Mutating a nanobody against molybdopterin synthase catalytic subunit 1

The target is molybdopterin synthase catalytic subunit 1 from Nocardioides.

Target sequence: MTHPAVRLVGLRETPLDVEEVLGSLDDDASGGLVLFVGRVRDHDGGKGVTGLDYSAHPTALDRLTAVCERVAEEHDVHGLAAVHRVGTLDIGDAAVVVATVSSHRGAAFEASRALIDTLKAEVPIWKHQRFGDGTEEWVGSP

Starting nanobody, numbered sequentially: EVQLVESGGGLVQAGGSLRLSCVASGITIEEYPLAWYRQPPGNERDWVATIFEGKTYYADSVKGRFTVSRDNAKNTLYLQMNSLEPEDTATYYCWDFFYKIWGQGTLVTVSS

Backbone model:
């Protein structure tokens, strides 16, 4: 069952399209829109990052959908959207794009914060980072 | 070279139990998400179970009957299969999410 405020949920193997996400919320023009774009950093833990891959567990899309529905139920939003990148990413690529729309900007900010925090805690999208010193790290959260 | 080698398959009667092993080399399994998949005859591979960072995940069709585990000292992934049904008949594969490597598979046949 899909909550009506959940307008777009997706995993993408190609570069994320911010305009696609914004467009999914065009019909909710009455209110503030909050956009969050998480990008691949060029450093992590004091080391230079030379490569990044995301892998999604087979249940990841279902779990991301469930997170979006729960945030929509718990927050005063007119619409929300979330897409996450999978596969090989370059430094500076968008890893995740989240957007929320509400009649009140405070509610939109609160919903966006909840959505990205809950996504990172509960959705099994895993990243593998390679560093300039030749070391590697596998992280169990996006 | 990363390799995954499954073993422990065989013929078992419905209601029986079997434990599959997947020995990894070239990686340290503790650091990687690993899964079991199965391919029933004439069908595509289906996800069965996954383990990573102390968390386990199961397909609905096996939940409560199968248990995935690992022995880090032996660099080995296990699948304990209980209450086996003829529908569990398949070749079982070990899968590494990072290197995207399959093992050669081990055949499980469940007779009625």
């Amino acid at each position: 069952m899909t909550h009506p405020a959940v307008r777009l949920v997706g995993l993408r193997e190609t570069p994320l399209d911010v305009e696609e996400v914004l467009g999914s919320l065009d019909d909710d023009a009455s209110g503030g829109l909050v956009l969050f774009v998480g990008r691949v950093r060029d450093h992590d833990g004091g080391k230079g990052v030379t490569g990044l891959d995301y892998s999604a567990h087979p249940t990841a899309l279902d779990r991301l959908t469930a997170v979006c529905e729960r945030v929509a139920e718990e927050h005063d939003v007119h619409g929300l959207a979330a897409v996450h990148r999978v596969g090989t990413l370059d430094i500076g690529d968008a890893a995740v794009v989240v957007a929320t729309v509400s009649s009140h900007r405070g509610a939109a900010f609160e919903a966006s914060r909840a959505l990205i925090d809950t996504l990172k805690a509960e959705v099994p999208i895993w990243k593998h980072q390679r560093f300039g010193d030749g070391t590697e790290e596998w992280v169990g959260s996006p | 070279e990363v390799q995954l080698v499954e073993s422990g398959g065989g013929l078992v009667q419905a209601g029986g139990s079997l434990r599959l092993s997947c020995v990894a080399s070239g990686i340290t399994i503790e650091e990687y998400p690993l899964a079991w998949y199965r391919q029933p005859p004439g069908n595509e591979r289906d996800w069965v179970a996954t383990i990573f960072e102390g968390k386990t995940y199961y397909a609905d069709s096996v939940k409560g009957r199968f248990t995935v585990s690992r022995d880090n000292a032996k660099n080995t992934l296990y699948l304990q299969m209980n209450s086996l049904e003829p529908e569990d008949t398949a070749t079982y594969y070990c899968w590494d999410f990072f290197y995207k490597i399959w093992g050669q598979g081990t055949l499980v046949t469940v007779s009625s």

Every structure and every effect on binding described here comes from computation, and none has been measured in an experiment.

The first variant, Y32D in the binder's CDR1, ranks lower than the starting design, which remains the incumbent. Neither side chain holds a steady contact with the target, but the binder shifts position. Its P33 and F52 leave target W138 and its Y57 leaves target H57. These losses may outweigh a new salt bridge between binder K100 and target D53 and new packing of binder F98 against target W126.

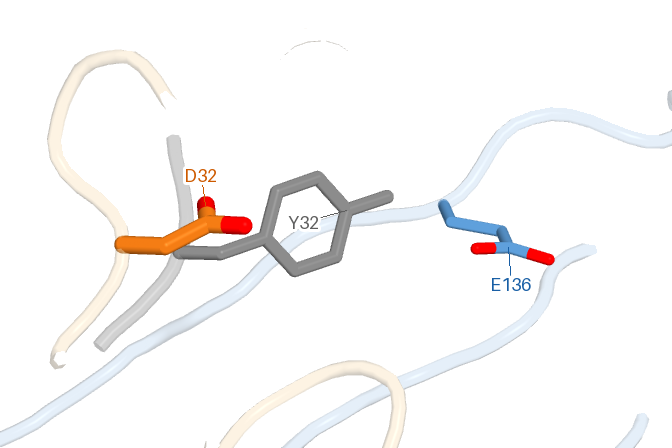
Y32D is shown near target E136, with the old side chain in gray, the new one in orange and the target in blue. These views use one predicted model apiece and draw its polar contacts as dashes; a bond that most other predictions lack is treated as absent in the text.

P33I, also in CDR1, comes out far behind in the prediction. The proline rests against target W126 and W138, whereas the isoleucine variant cannot be placed on the target with confidence. Proline rings often sit well on tryptophan faces and also restrict the backbone, so hydrophobicity alone may be a poor substitute.

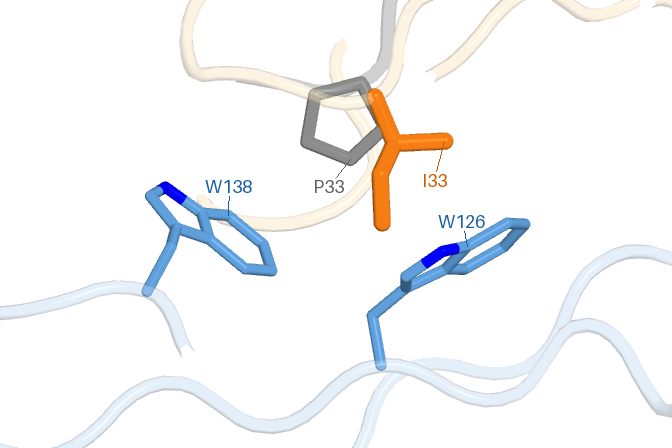
P33I is shown with target W126 and W138.

In CDR2, T50Y is computed to be highly unfavorable. The threonine lies against target H57 and hydrogen-bonds to it, and with tyrosine no reliable complex emerges. Tyrosine still has a hydroxyl, but carries it at the far end of a ring that probably has no room here.

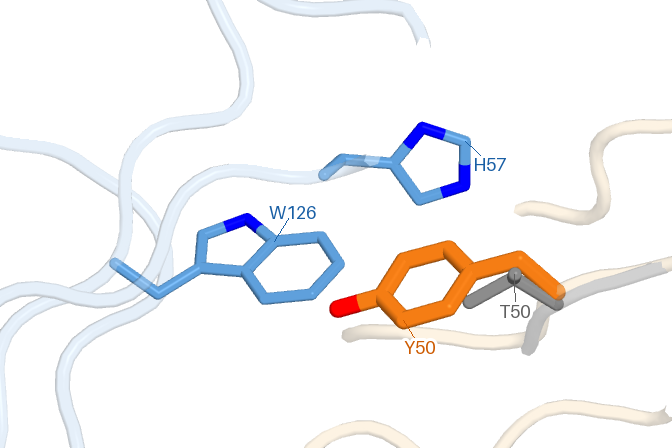
T50Y is overlaid on the earlier design's complex, with target H57 and W126.

P33E ranks far lower than the incumbent. In place of proline's contacts with the two target tryptophans, there is no dependable binding arrangement at all. A flexible, charged side chain would plausibly pay to shed water beside these rings, while giving up proline's constraint on the loop.

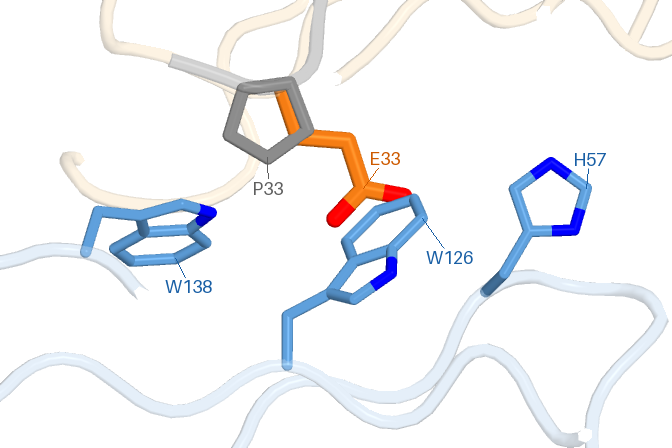
P33E is superimposed on the earlier complex beside target H57, W126 and W138.

With T50N, the design falls far behind in the prediction. Asparagine could in principle replace threonine's hydrogen bond to target H57, yet the binder's placement becomes uncertain. Taken with the tyrosine result, this suggests that polarity is not enough and that the side chain must also be short.

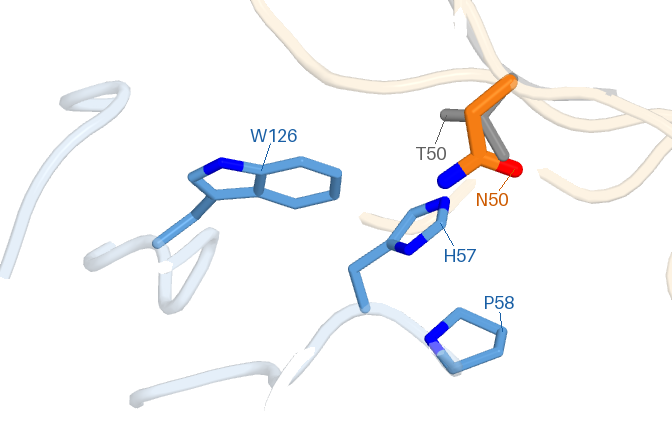
T50N is laid onto the earlier complex, with target H57, P58 and W126.

E53I, in the binder's CDR2, ranks about level with the incumbent and is not kept. The glutamate hydrogen-bonds to the backbone of target G140, while isoleucine only grazes that residue. The bond therefore seems to contribute little overall, as is common when water can satisfy the same groups.

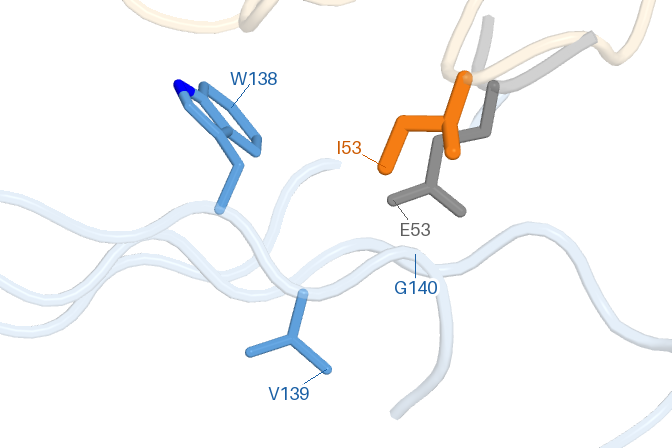
E53I appears with target W138, V139 and G140.

The CDR3 mutation F97L is computed to be strongly unfavorable. The phenylalanine fits against target H57, P58 and W126, and its backbone hydrogen-bonds to target S55. Leucine yields no trustworthy complex, although it has the same backbone groups. A broad, flat ring may be needed to span those residues and seat the loop.

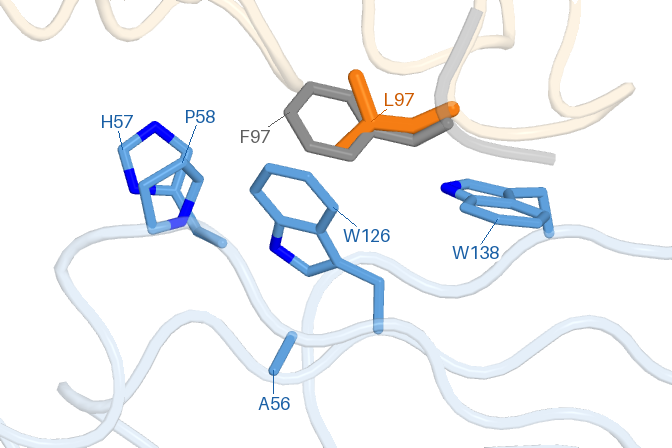
F97L is overlaid on the earlier complex among target A56, H57, P58, W126 and W138.

Y32R ranks higher and becomes the incumbent. Where the tyrosine has no stable partner, arginine lies against target W138, a pairing that can offer cation-pi attraction. Binder T50 also gains contact with target W126, and binder F98 with target S55 and W126, while binder P33 loses target W138 and binder Y57 loses target P124. A long, positive side chain suiting the tryptophan would fit the opposite outcome with aspartate, though the wider repacking may matter too.

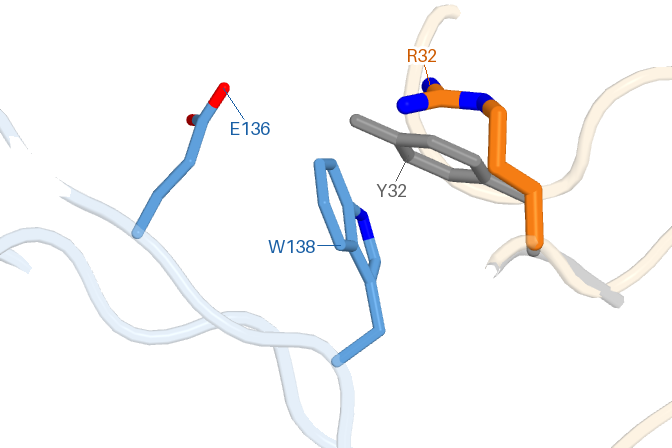
Y32R is shown with target E136 and W138.

On this new background, Y57F in the binder's CDR2 comes out behind in the prediction. The tyrosine touches target H57 and W126 in the incumbent, and phenylalanine retains only W126. Despite some gains elsewhere, binder F98 loses target S55 and W126, and the hydrogen bond to target G140 disappears. The hydroxyl has no identified bonding partner, so the contacts do not fully explain its value.

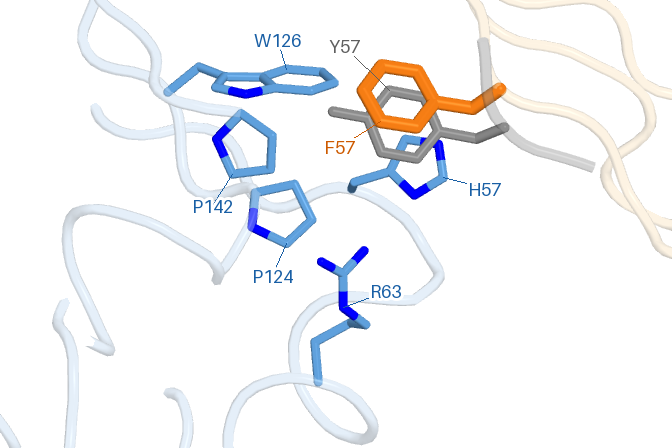
Y57F is drawn with target H57, R63, P124, W126 and P142.

Y57N ranks far lower than the incumbent. Asparagine gives up the contacts with both target H57 and W126 and merely brushes target R63. Binder P33 regains target W138, and the bond to target G140 is again lost. Since phenylalanine costs less, the aromatic ring probably supplies much of what tyrosine offers here.

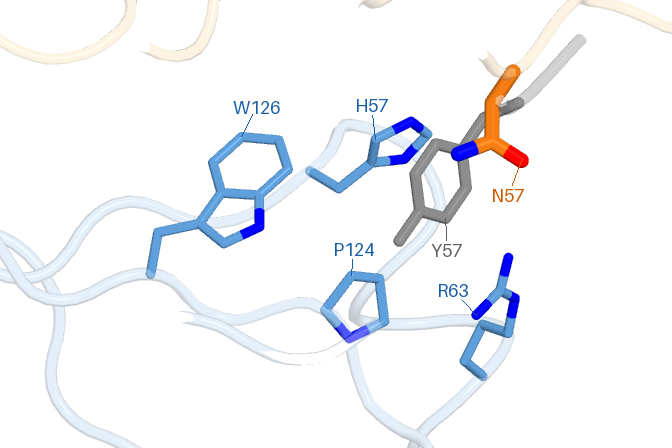
Y57N is drawn with target H57, R63, P124 and W126.

Back in CDR1, P33G is computed to be very unfavorable. The incumbent's proline sits against target W126, and the glycine variant has no convincing placement. Glycine removes the packing surface and loosens the backbone. With hydrophobic, charged and minimal replacements all faring badly, proline's particular shape or rigidity is the likely requirement.

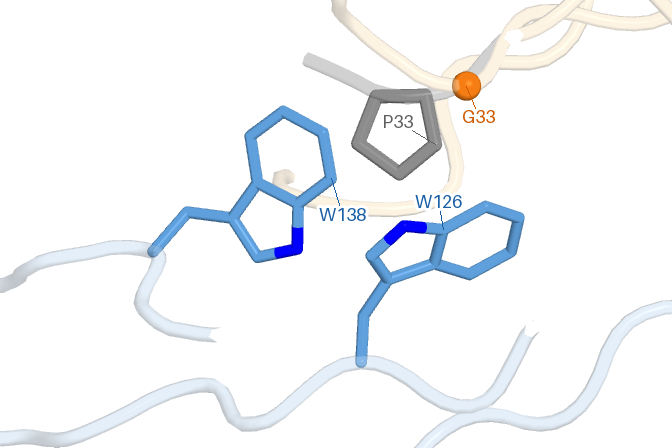
P33G appears beside target W126 and W138.

F98I, in CDR3, comes out ahead in the prediction and joins Y32R in the incumbent. The phenylalanine contacts target S55, W126, K127, H128 and W138, of which isoleucine keeps W126, H128 and W138. Binder P33 recovers target W138, and binder F52 trades target V139 for S141 and P142. Binder T50 loses target W126, and the bond to target G140 goes too. The smaller, branched side chain may let its neighbors settle better against the aromatic patch, even though it touches less itself.

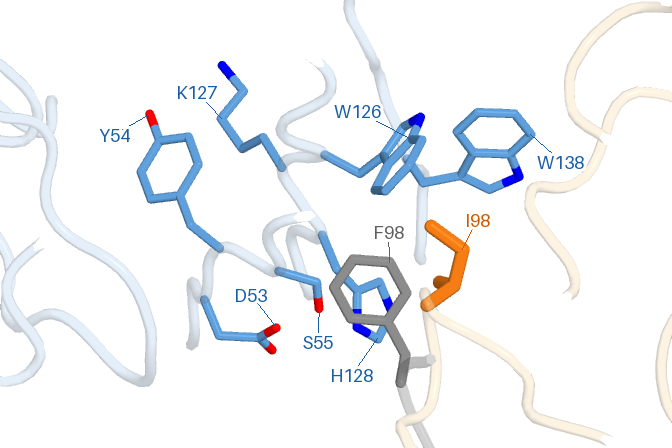
F98I is shown among target D53, Y54, S55, W126, K127, H128 and W138.

One residue earlier, F97K ranks far lower than the new incumbent. The phenylalanine still lies against target H57, P58 and W126, with its backbone bonded to target S55, whereas lysine leaves the complex poorly defined. Lysine can pair with aromatic rings, but like leucine it lacks the flat surface this site appears to need.

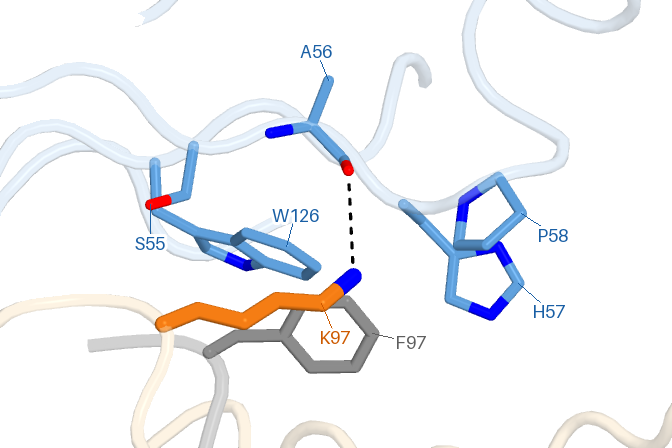
F97K is shown with target S55, A56, H57, P58 and W126.

E31D in CDR1 is computed to be roughly neutral, so the incumbent stands. Both acids make only glancing contact with target W138. Shortening a peripheral side chain while keeping its charge apparently changes little.

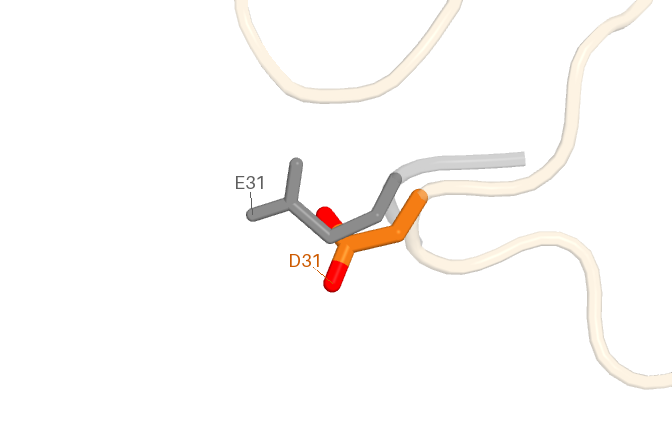
E31D is shown with no target residue close enough to be drawn.

T50S ranks higher and is carried forward. Serine preserves both the hydrogen bond and the packing with target H57. Nearby, binder F52 gains target H57 and P124 while leaving W138, S141 and P142. Removing threonine's methyl group may allow a closer fit around the histidine, which would agree with the poor showing of the larger tyrosine and asparagine.

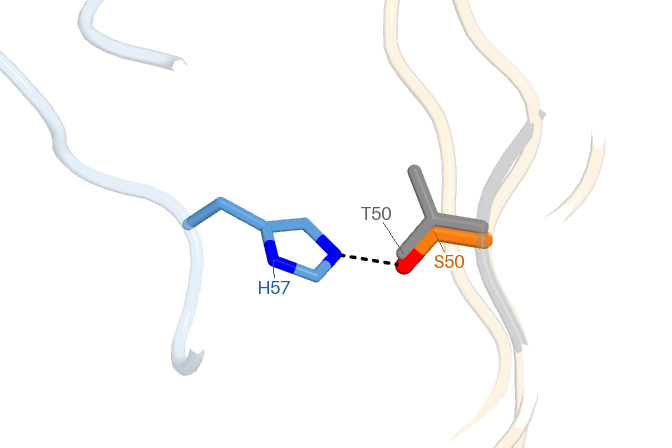
T50S is shown beside target H57.

The best design overall combines Y32R, T50S and F98I. It ranks far higher than the start, and its interface is predicted with confidence.

Final sequence: EVQLVESGGGLVQAGGSLRLSCVASGITIEERPLAWYRQPPGNERDWVASIFEGKTYYADSVKGRFTVSRDNAKNTLYLQMNSLEPEDTATYYCWDFIYKIWGQGTLVTVSS

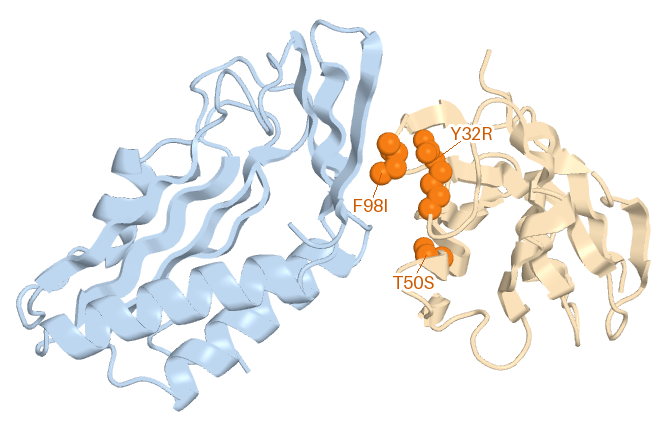
The whole final complex has the target in pale blue and the binder in pale orange, with the side chains changed by Y32R, T50S and F98I as orange spheres.

The predictions favor a binder that fits closely against the rings of target H57, P58, W126, H128 and W138. On the binder, that means keeping proline at 33 and phenylalanine at 97, with a small hydroxyl side chain at 50 to bond to target H57, serine being the best tried. Arginine is preferred at binder position 32, where it reaches target W138, and isoleucine is preferred to phenylalanine at 98. Tyrosine is the best option tried at binder position 57, although it is not among the final design's contacts.

Other binder residues complete the modelled interface, but their preferences are untested. Framework W47 covers target H57, P58 and T59, and binder F52 meets target H57, P124 and W126. Binder Y99 lies against target H128 and hydrogen-bonds to target E136, while binder K100 forms a salt bridge with target D53.

Binder positions 31 and 53 each tolerate the one mutation tried. What the predictions argue against on the binder is aspartate at 32, replacing the proline at 33, extra bulk at 50, and giving up the aromatic ring at 57 or 97.